The target is a Na+-translocating membrane potential-generating system MpsC domain-containing protein: MITEDLLAREFTRIIRQYYPTVGELLDGCYVKVIVSFWGKPPKRIRYVGIYCSEEIMPHIKAEKEIFREIADNMGLMQVVFLNASRLLRDPKSTLKNADPRLWLELHFIAA

The starting binder is an antibody Fv: VH: QVQLVESGGGVVQPGRSLRLSCAASGFTISSRFMHWVRQAPGKGLEWVAVMVGSESKTDYVDSVKGRFTISRDNSKNTLYLQMNRLRAEDTAVYYCARIRIQLVETDDDDDYRRMDVWGQGTTVTVSS VL: DIQMTQSPSSLSASVGDRVTITCRASQGSENYQGWYQQKPGKAPKRLIYATSNLASGVPSRFSGSGSGTEFTLTISSVQPEDFVTYYCLQHYNKTWTFGGGTKVEIK

Folding the sequences together gives this model.
């Protein structure tokens, strides 16, 4: 069964396979496949979230076309870049309760 | 409407060279996995080469390494296969294809941008 | 390069029969194993991706299974349009390998 976790791991693995130096940038990131529903009737879309620290963000964004290429070839809608440090600083966030795994992963990459 | 059209096939003697072209329309080849696949008379499909994405990474089946070169011209939206030192066993119909690494299908009913696309093929015959 | 052994090379069946085709790969990953159908004079069409996932628009009578290096395509009840040729495909270590093909013929 194809899960979001499998898709995220395979996205990372394919990047490392074809673009090894770009893949090394992902060692400092957390990659997640996110499911969203939009439109009427609702259509399921899947996209890649690349969470990284403020420090790494410019380096990751410099390779955006490679990330988008691989995501598109896998059937993923798009790639978004998310600031882990900013997400953890949000005092109104419910992230720890809503997605405890993501909350933990963001702490690892933002430390 | 997405389409691939191959050309440049013909009859050549062993040891000679031939260049195949694949004109793409309806999409831009520069960010896609583009392939050459061949089919010998009465035989099955054999993958030949791939050109991957923005940095033009390439790979080949062992039997053509060092003899064939895949390339593209982005301004003409055209993929090429340069075939050198041709052998009788290279005789085949050569297909150009956009084949993706697919792990999931979207719910988008008409996303033709993500479908596999194949050309009609061009015939290469290598004989003395 | 990966060696792919597809069997049988041909088989005969009647409409309504259950048909099974097997591929064995020297190396591989179930994530990038798939099955293609090719009608005479036509380009191949993807039926199955990632071993067991049905491609969009493909009838539910087609199914795939397998793991490691052995994979199976099954047609639960063969229809008249299914008497064509089938290929397995494997993507591994940046190379792509088709099986030798299986022609399904009407009995």
């Amino acid at each position: 069964m194809i899960t979001e976790d499998l898709l995220a791991r395979e996205f990372t693995r394919i990047i490392r396979q074809y673009y090894p130096t770009v893949g090394e940038l992902l060692d400092g990131c957390y990659v997640k496949v996110i499911v969203s529903f939009w439109g009427k009737p609702p259509k399921r879309i899947r996209y890649v979230g690349i969470y990284c620290s403020e420090e790494i963000m410019p380096h990751i964004k410099a390779e955006k076309e490679i990330f988008r290429e691989i995501a598109d070839n896998m059937g993923l809608m798009q790639v978004v870049f998310l600031n882990a440090s900013r997400l953890l600083r949000d005092p109104k966030s419910t992230l720890k309760n809503a997605d405890p795994r993501l909350w933990l992963e963001l702490h690892f990459i933002a430390a | 409407q997405v389409q691939l059209v191959e050309s440049g096939g013909g009859v050549v003697q062993p040891g000679r060279s031939l260049r195949l072209s694949c004109a793409a329309s309806g999409f831009t080849i520069s960010s896609r996995f583009m392939h050459w696949v061949r089919q010998a008379p009465g035989k099955g499909l054999e993958w030949v080469a791939v050109m991957v994405g923005s940095e033009s990474k390439t790979d080949y089946v062992d039997s053509v390494k060092g003899r064939f070169t895949i390339s593209r011209d982005n301004s003409k939206n055209t993929l090429y296969l340069q075939m050198n030192r041709l052998r009788a066993e290279d005789t085949a119909v050569y297909y150009c294809a956009r084949i993706r690494i697919q792990l999931v299908e979207t719910d988008d009913d008409d996303d033709y941008r993500r479908m596999d696309v194949w050309g009609q093929g061009t015939t290469v015959t290598v004989s003395s | 390069d990966i060696q792919m052994t597809q069997s049988p090379s041909s088989l005969s069946a009647s409409v309504g029969d259950r048909v099974t085709i097997t591929c064995r790969a020297s190396q591989g990953s179930e994530n990038y194993q798939g099955w293609y159908q090719q009608k005479p004079g036509k380009a191949p069409k993807r039926l199955i991706y990632a071993t067991s996932n049905l491609a969009s628009g493909v009838p539910s009578r087609f199914s795939g299974s397998g793991s490691g290096t052995e994979f199976t395509l099954t047609i639960s009840s063969v229809q008249p349009e299914d008497f064509v040729t089938y290929y397995c495909l494997q993507h591994y270590n940046k190379t792509w390998t088709f099986g030798g093909g299986t022609k399904v013929e009407i009995k």

All structures and binding effects here are predicted, not measured. HC and LC mark the antibody's heavy and light chains, unprefixed residues belong to the target, and each chain is numbered sequentially.

The site is mostly helical. CDR-H2 lies by Y18, Y19 and the acidic E63 and E69, while the LC loops face E10 through Y18. CDR-H3 pairs with the backbone of M74 and reaches a strand at K43 and R44. Each candidate mutates the reference, the best design so far.

## Candidate 1

Problem: Does the variant with HC R32N and HC R114L outperform the reference at binding?

Solution: No, it is predicted to underperform. Both arginines, in CDR-H1 and CDR-H3, form salt bridges with D72, which neutral side chains cannot do. The variant cannot be placed reliably, so lost charge pairing is only a likely cause.

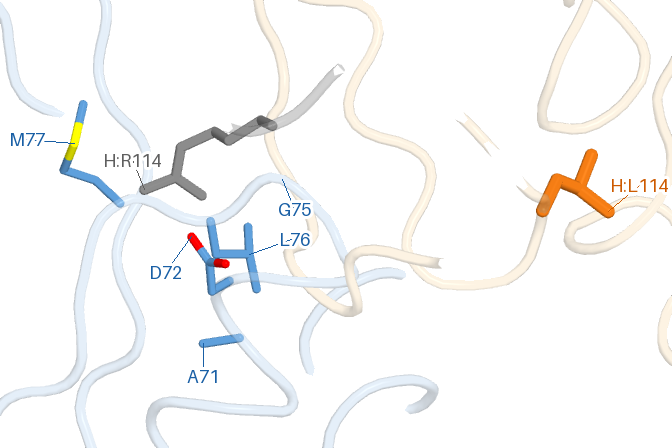
HC R114L, overlaid on the earlier pose near D72 and M77, with the old side chain gray, the new one orange and target residues blue. In every panel, a dashed line is a polar contact in that particular model; the text counts only contacts that most of the models share.

## Candidate 2

Problem: What do HC S54N and HC L103Q do to the interaction?

Solution: They loosen it in the prediction. HC S54 hydrogen-bonds to E69 through its backbone, and HC L103 in CDR-H3 nestles among I2, L7, E10 and M74. The new binding geometry is uncertain. Polar glutamine plausibly suits that largely greasy patch poorly, though either mutation could be responsible.

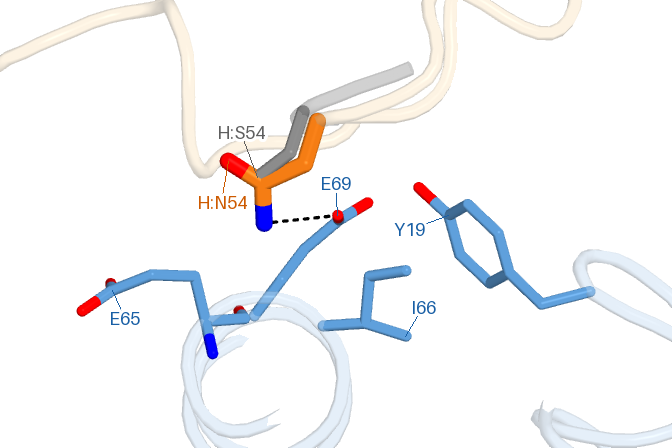
HC S54N beside Y19, E65, I66 and E69.

## Candidate 3

Problem: If HC D107N and LC Y32L were the only differences from the reference, would binding remain the same?

Solution: Yes, predicted binding stays about the same, and the reference stands. HC N107 gives up the aspartate's salt bridge and hydrogen bond with R44. In CDR-L1, LC L32 loses the tyrosine's hydrogen bonds to E10 and R13 and its packing against E10 and I14. New contacts may compensate: LC E30 meets L6 and pairs with R9, and LC W96 hydrogen-bonds to Y18.

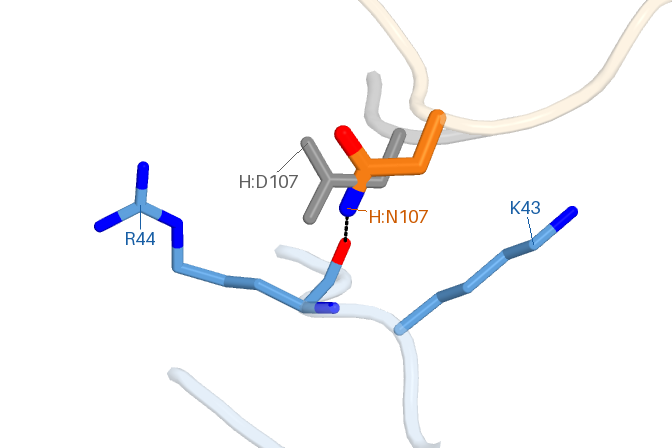
HC D107N beside K43 and R44.

## Candidate 4

Problem: What is the binding outcome of HC S54A with LC K94R?

Solution: A predicted improvement, and both enter the reference. HC A54 keeps the backbone hydrogen bond to E69, which needs no serine hydroxyl. In CDR-L3, LC R94 rests against Q17 and Y18 as the lysine does. These unchanged contacts do not explain the gain.

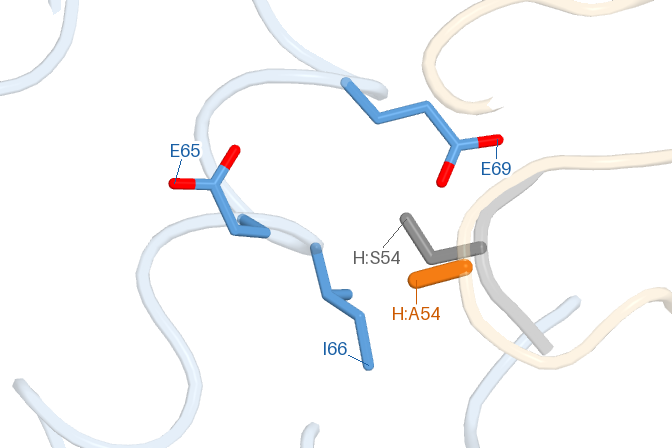
HC S54A near E65, I66 and E69.

## Candidate 5

Problem: For binding, is LC Y32T with LC W96Y an improvement or a regression?

Solution: A computed regression. In the reference, LC Y32 hydrogen-bonds to E10 and lies against I14, while LC W96 in CDR-L3 only grazes Y18. Both replacements are smaller and may fall short of the helix, but there is no dependable model of the complex to confirm this.

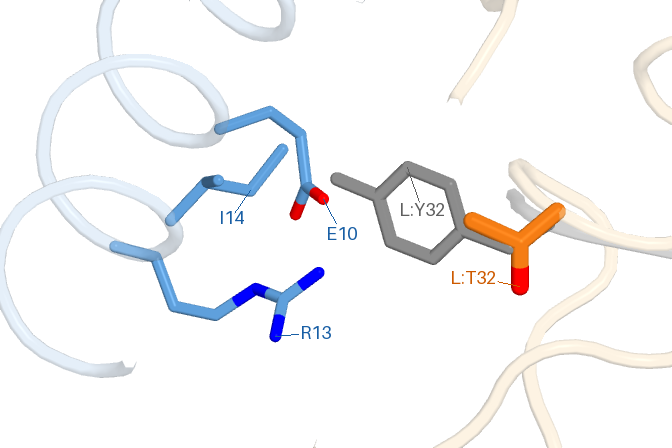
LC Y32T near E10, R13 and I14.

## Candidate 6

Problem: Does the variant with HC E55R and HC K57R outperform the reference?

Solution: Yes, it is predicted to bind better, and it becomes the reference. In CDR-H2, HC E55 holds a negative charge near E63. Arginine forms a salt bridge there and still packs against Y19 and I66. HC R57 stays against Y19 and adds a hydrogen bond to the Y18 backbone. Together these gains appear to outweigh lost CDR-H3 contacts with R44, N73 and M77.

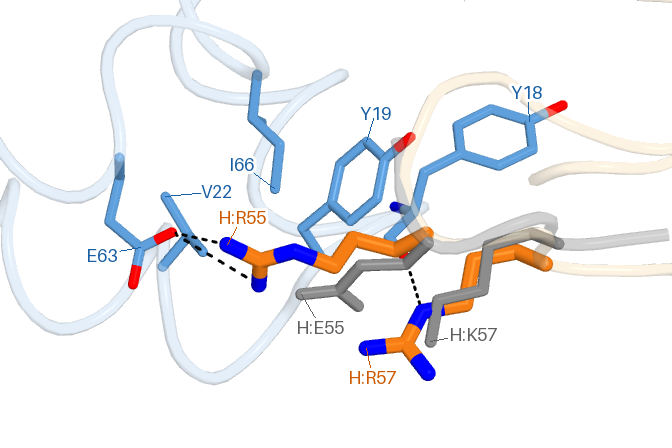
HC E55R and HC K57R among Y18, Y19, E63 and I66.

## Candidate 7

Problem: With HC R55E and LC H91P as the only differences, would binding remain the same?

Solution: No, it is predicted to fall sharply, and no clear binding pose emerges. Glutamate presumably restores the repulsion with E63. Proline cannot supply the hydrogen bond from LC H91 to Y18 and may distort CDR-L3. Their shares of the loss cannot be separated.

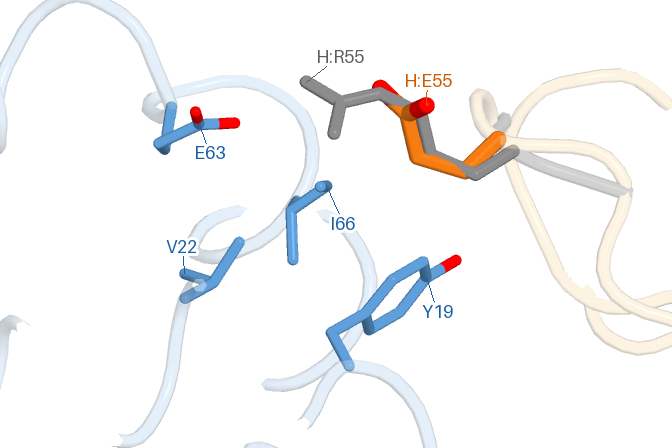
HC R55E near Y19, E63 and I66.

## Candidate 8

Problem: What do LC N53V and LC N93Y do to the interaction?

Solution: They loosen the modelled interaction. Both asparagines are peripheral: LC N53 in CDR-L2 brushes I2, and LC N93 in CDR-L3 brushes Q17. Valine finds no lasting partner, while tyrosine settles against Q17. HC S31 and HC V104 also gain contacts, with N73 and L76 respectively, so the contacts leave the decline unexplained.

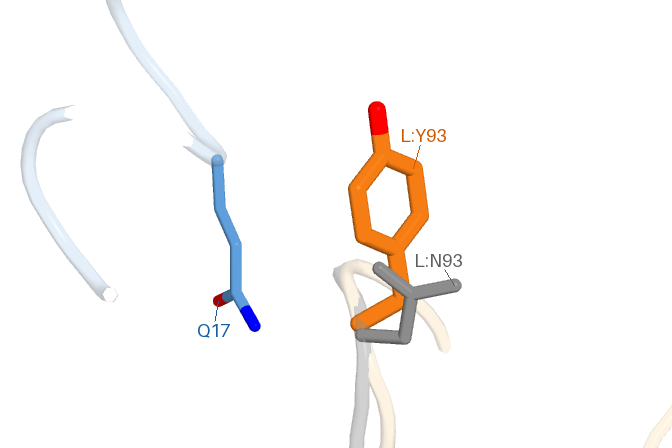
LC N93Y beside Q17.

## Candidate 9

Problem: Do HC G53R and HC R100F hurt or help binding?

Solution: They are predicted to hurt. HC R53 adds a salt bridge with E65 and engages E69, which the glycine hardly reaches. In CDR-H3, HC F100 keeps the packing against N73 and also meets D72. However, HC R55 loses its packing against Y19. A bulky residue may unsettle CDR-H2, or phenylalanine may suit the acidic surroundings less well than arginine.

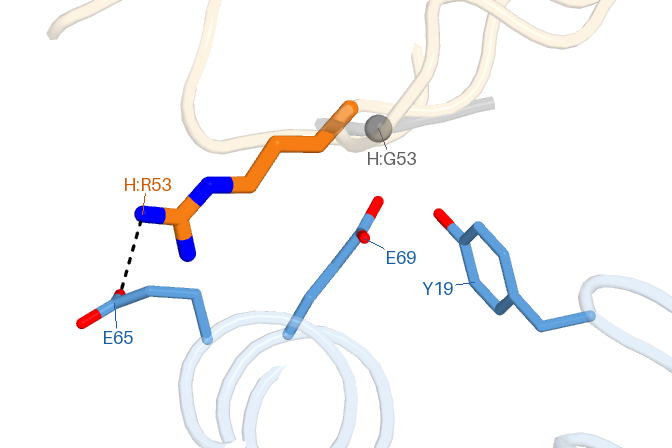
HC G53R near Y19, E65 and E69.

## Candidate 10

Problem: What is the binding outcome of HC R114M with LC N93E?

Solution: A predicted reduction. HC M114 trades the salt bridge with D72 for packing against G75, and LC E93 remains marginal near Q17 and Y18. A new salt bridge between HC D108 and K43 does not rescue the variant. As in candidate 1, pairing with D72 seems valuable, though neither candidate isolates it.

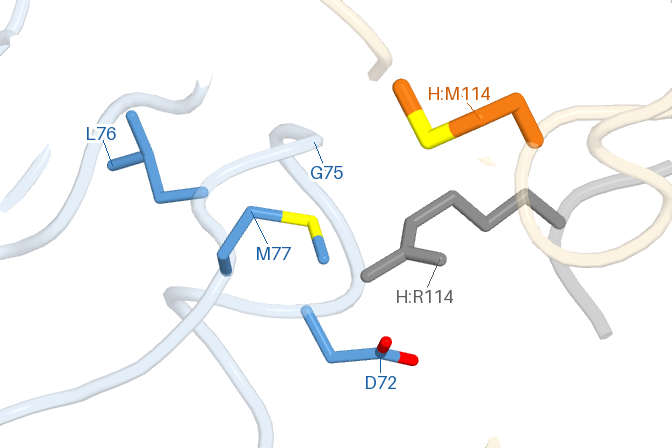
HC R114M near D72, G75 and M77.

## Candidate 11

Problem: For binding, is LC N31Y an improvement or a regression?

Solution: A computed improvement, which joins the reference. This CDR-L1 asparagine only skims L6 and E10, whereas tyrosine packs against L6. The lone mutation earns the credit, probably because its ring covers hydrophobic surface that the short amide cannot.

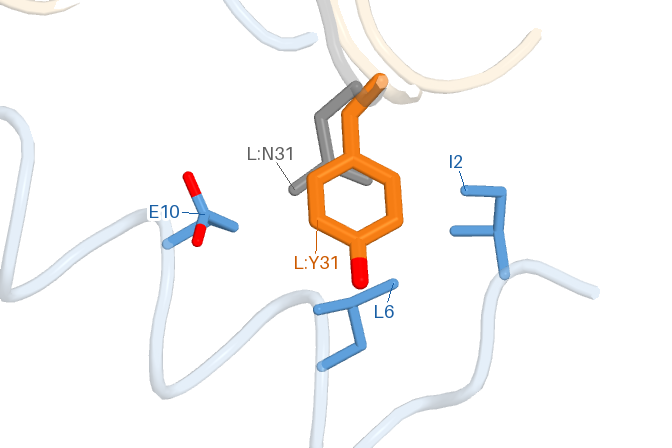
LC N31Y near I2, L6 and E10.

## Candidate 12

Problem: Does LC Y32T alone hurt or help binding?

Solution: It hurts predicted binding greatly. Threonine loses the hydrogen bond to E10 and the packing against E10 and I14, apparently being too short to reach. Leucine also loses these in candidate 3 without a net penalty, so the cost probably depends on context. The compensating LC contacts seen there do not appear here, where the only gain is HC R57 against Y18.

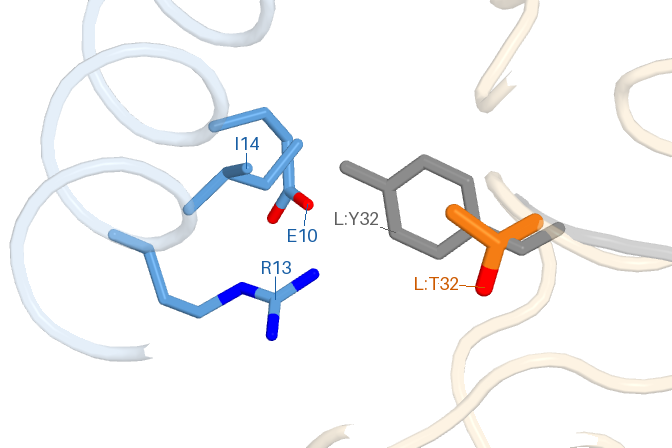
LC Y32T beside E10, R13 and I14.

## Candidate 13

Problem: Does the variant with HC D108M and HC Y112E outperform the reference?

Solution: Yes, it is expected to bind better, and both CDR-H3 mutations are kept. HC D108 scarcely reaches M77, but methionine lies against W38, I45 and M77, a nonpolar patch suited to a flexible, greasy side chain. HC position 112 has no stable target contact before or after. The new packing is the likelier cause, although an indirect effect of the glutamate remains possible.

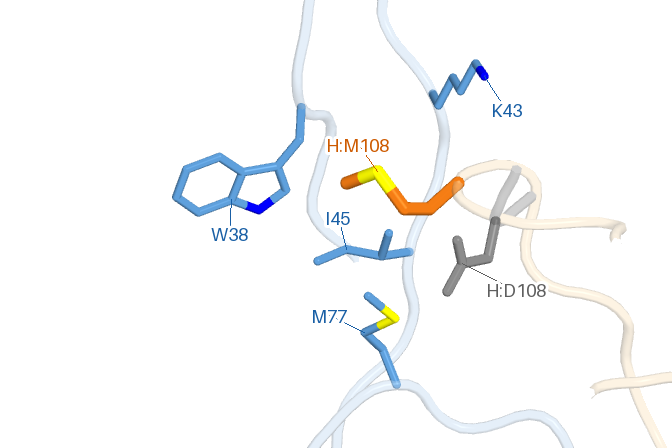
HC D108M among W38, K43, I45 and M77.

## Candidate 14

Problem: What do HC R113S and LC R94K do to the interaction?

Solution: They are predicted to loosen it. LC K94 still rests against Q17 and Y18 but lacks arginine's hydrogen bond to the Q17 backbone. In CDR-H3, HC S113 drops a faint contact with M77, and HC M108 loses W38, perhaps because the loop shifts. Added contacts from LC H91 and LC W96 to Y18 apparently fail to compensate.

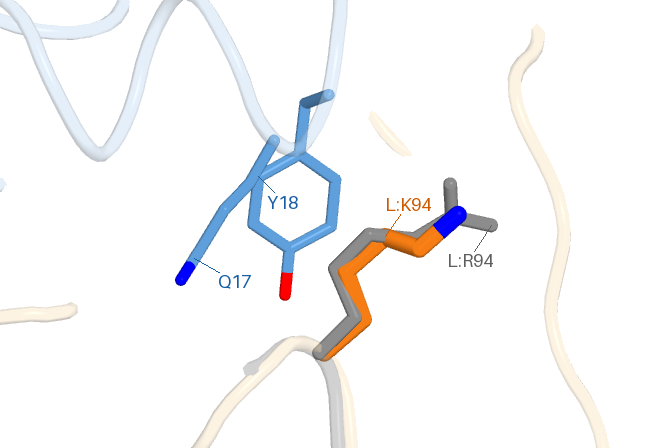
LC R94K beside Q17 and Y18.

## Candidate 15

Problem: If HC V52A and LC Y32Q were the only differences, would binding remain the same?

Solution: No, computed binding decreases. HC A52 in CDR-H2 still touches Y18. LC Q32 keeps the hydrogen bond to E10 while its packing moves from E10 to I14, and other contacts appear nearby. The contacts offer no clear explanation, though both replacements have less nonpolar surface to bury.

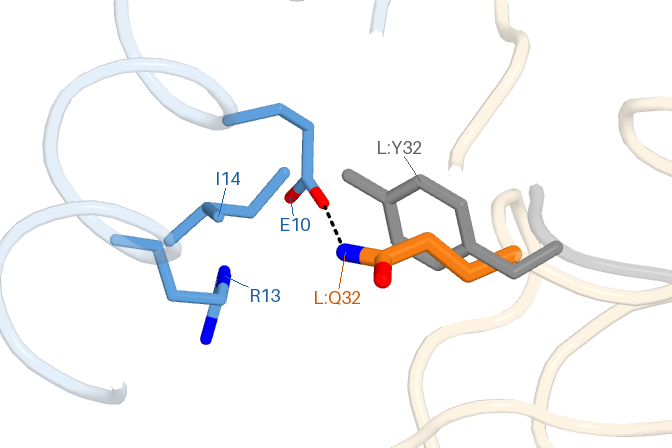
LC Y32Q near E10, R13 and I14.

## What this target wants

The best design is candidate 13, predicted to bind far better than the start. It carries HC S54A, HC E55R, HC K57R, HC D108M, HC Y112E, LC N31Y and LC K94R.

Its sequence is: VH: QVQLVESGGGVVQPGRSLRLSCAASGFTISSRFMHWVRQAPGKGLEWVAVMVGARSRTDYVDSVKGRFTISRDNSKNTLYLQMNRLRAEDTAVYYCARIRIQLVETDMDDDERRMDVWGQGTTVTVSS VL: DIQMTQSPSSLSASVGDRVTITCRASQGSEYYQGWYQQKPGKAPKRLIYATSNLASGVPSRFSGSGSGTEFTLTISSVQPEDFVTYYCLQHYNRTWTFGGGTKVEIK

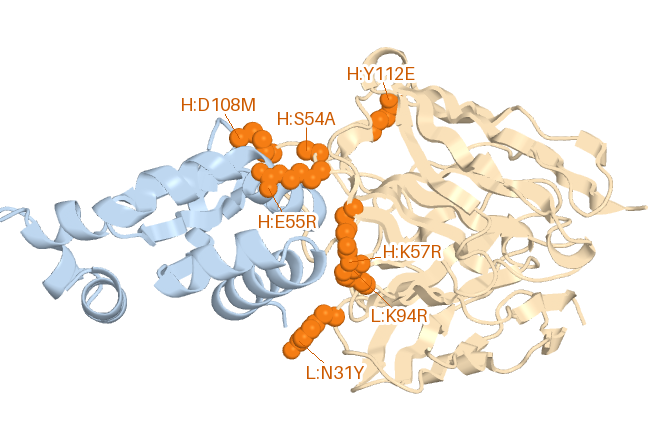
The whole final complex, with the target pale blue, the binder pale orange and the mutated side chains as orange spheres.

The predictions favor positive charge facing the target's acidic residues: HC R55 at E63, and HC R32 and HC R114 at D72. They favor hydrophobic side chains along CDR-H3, with HC I101 against I14, HC L103 and HC V104 against L7, and HC M108 against W38, I45 and M77.

On the LC side, they favor tyrosines at positions 31 and 32, one covering L6 and the other bonding to E10, with LC R94 reaching the Q17 backbone. Y18 is held by nonpolar HC F33 and HC V52 and by a hydrogen bond from LC H91.

The clearest thing to avoid is threonine at LC 32. Paired mutations also argue, less directly, against an acid at HC 55, neutral replacements for the arginines facing D72, a polar residue at HC 103 and proline at LC 91. Extra contacts alone do not ensure better predicted binding: the favored designs match the local chemistry while keeping these anchors in place.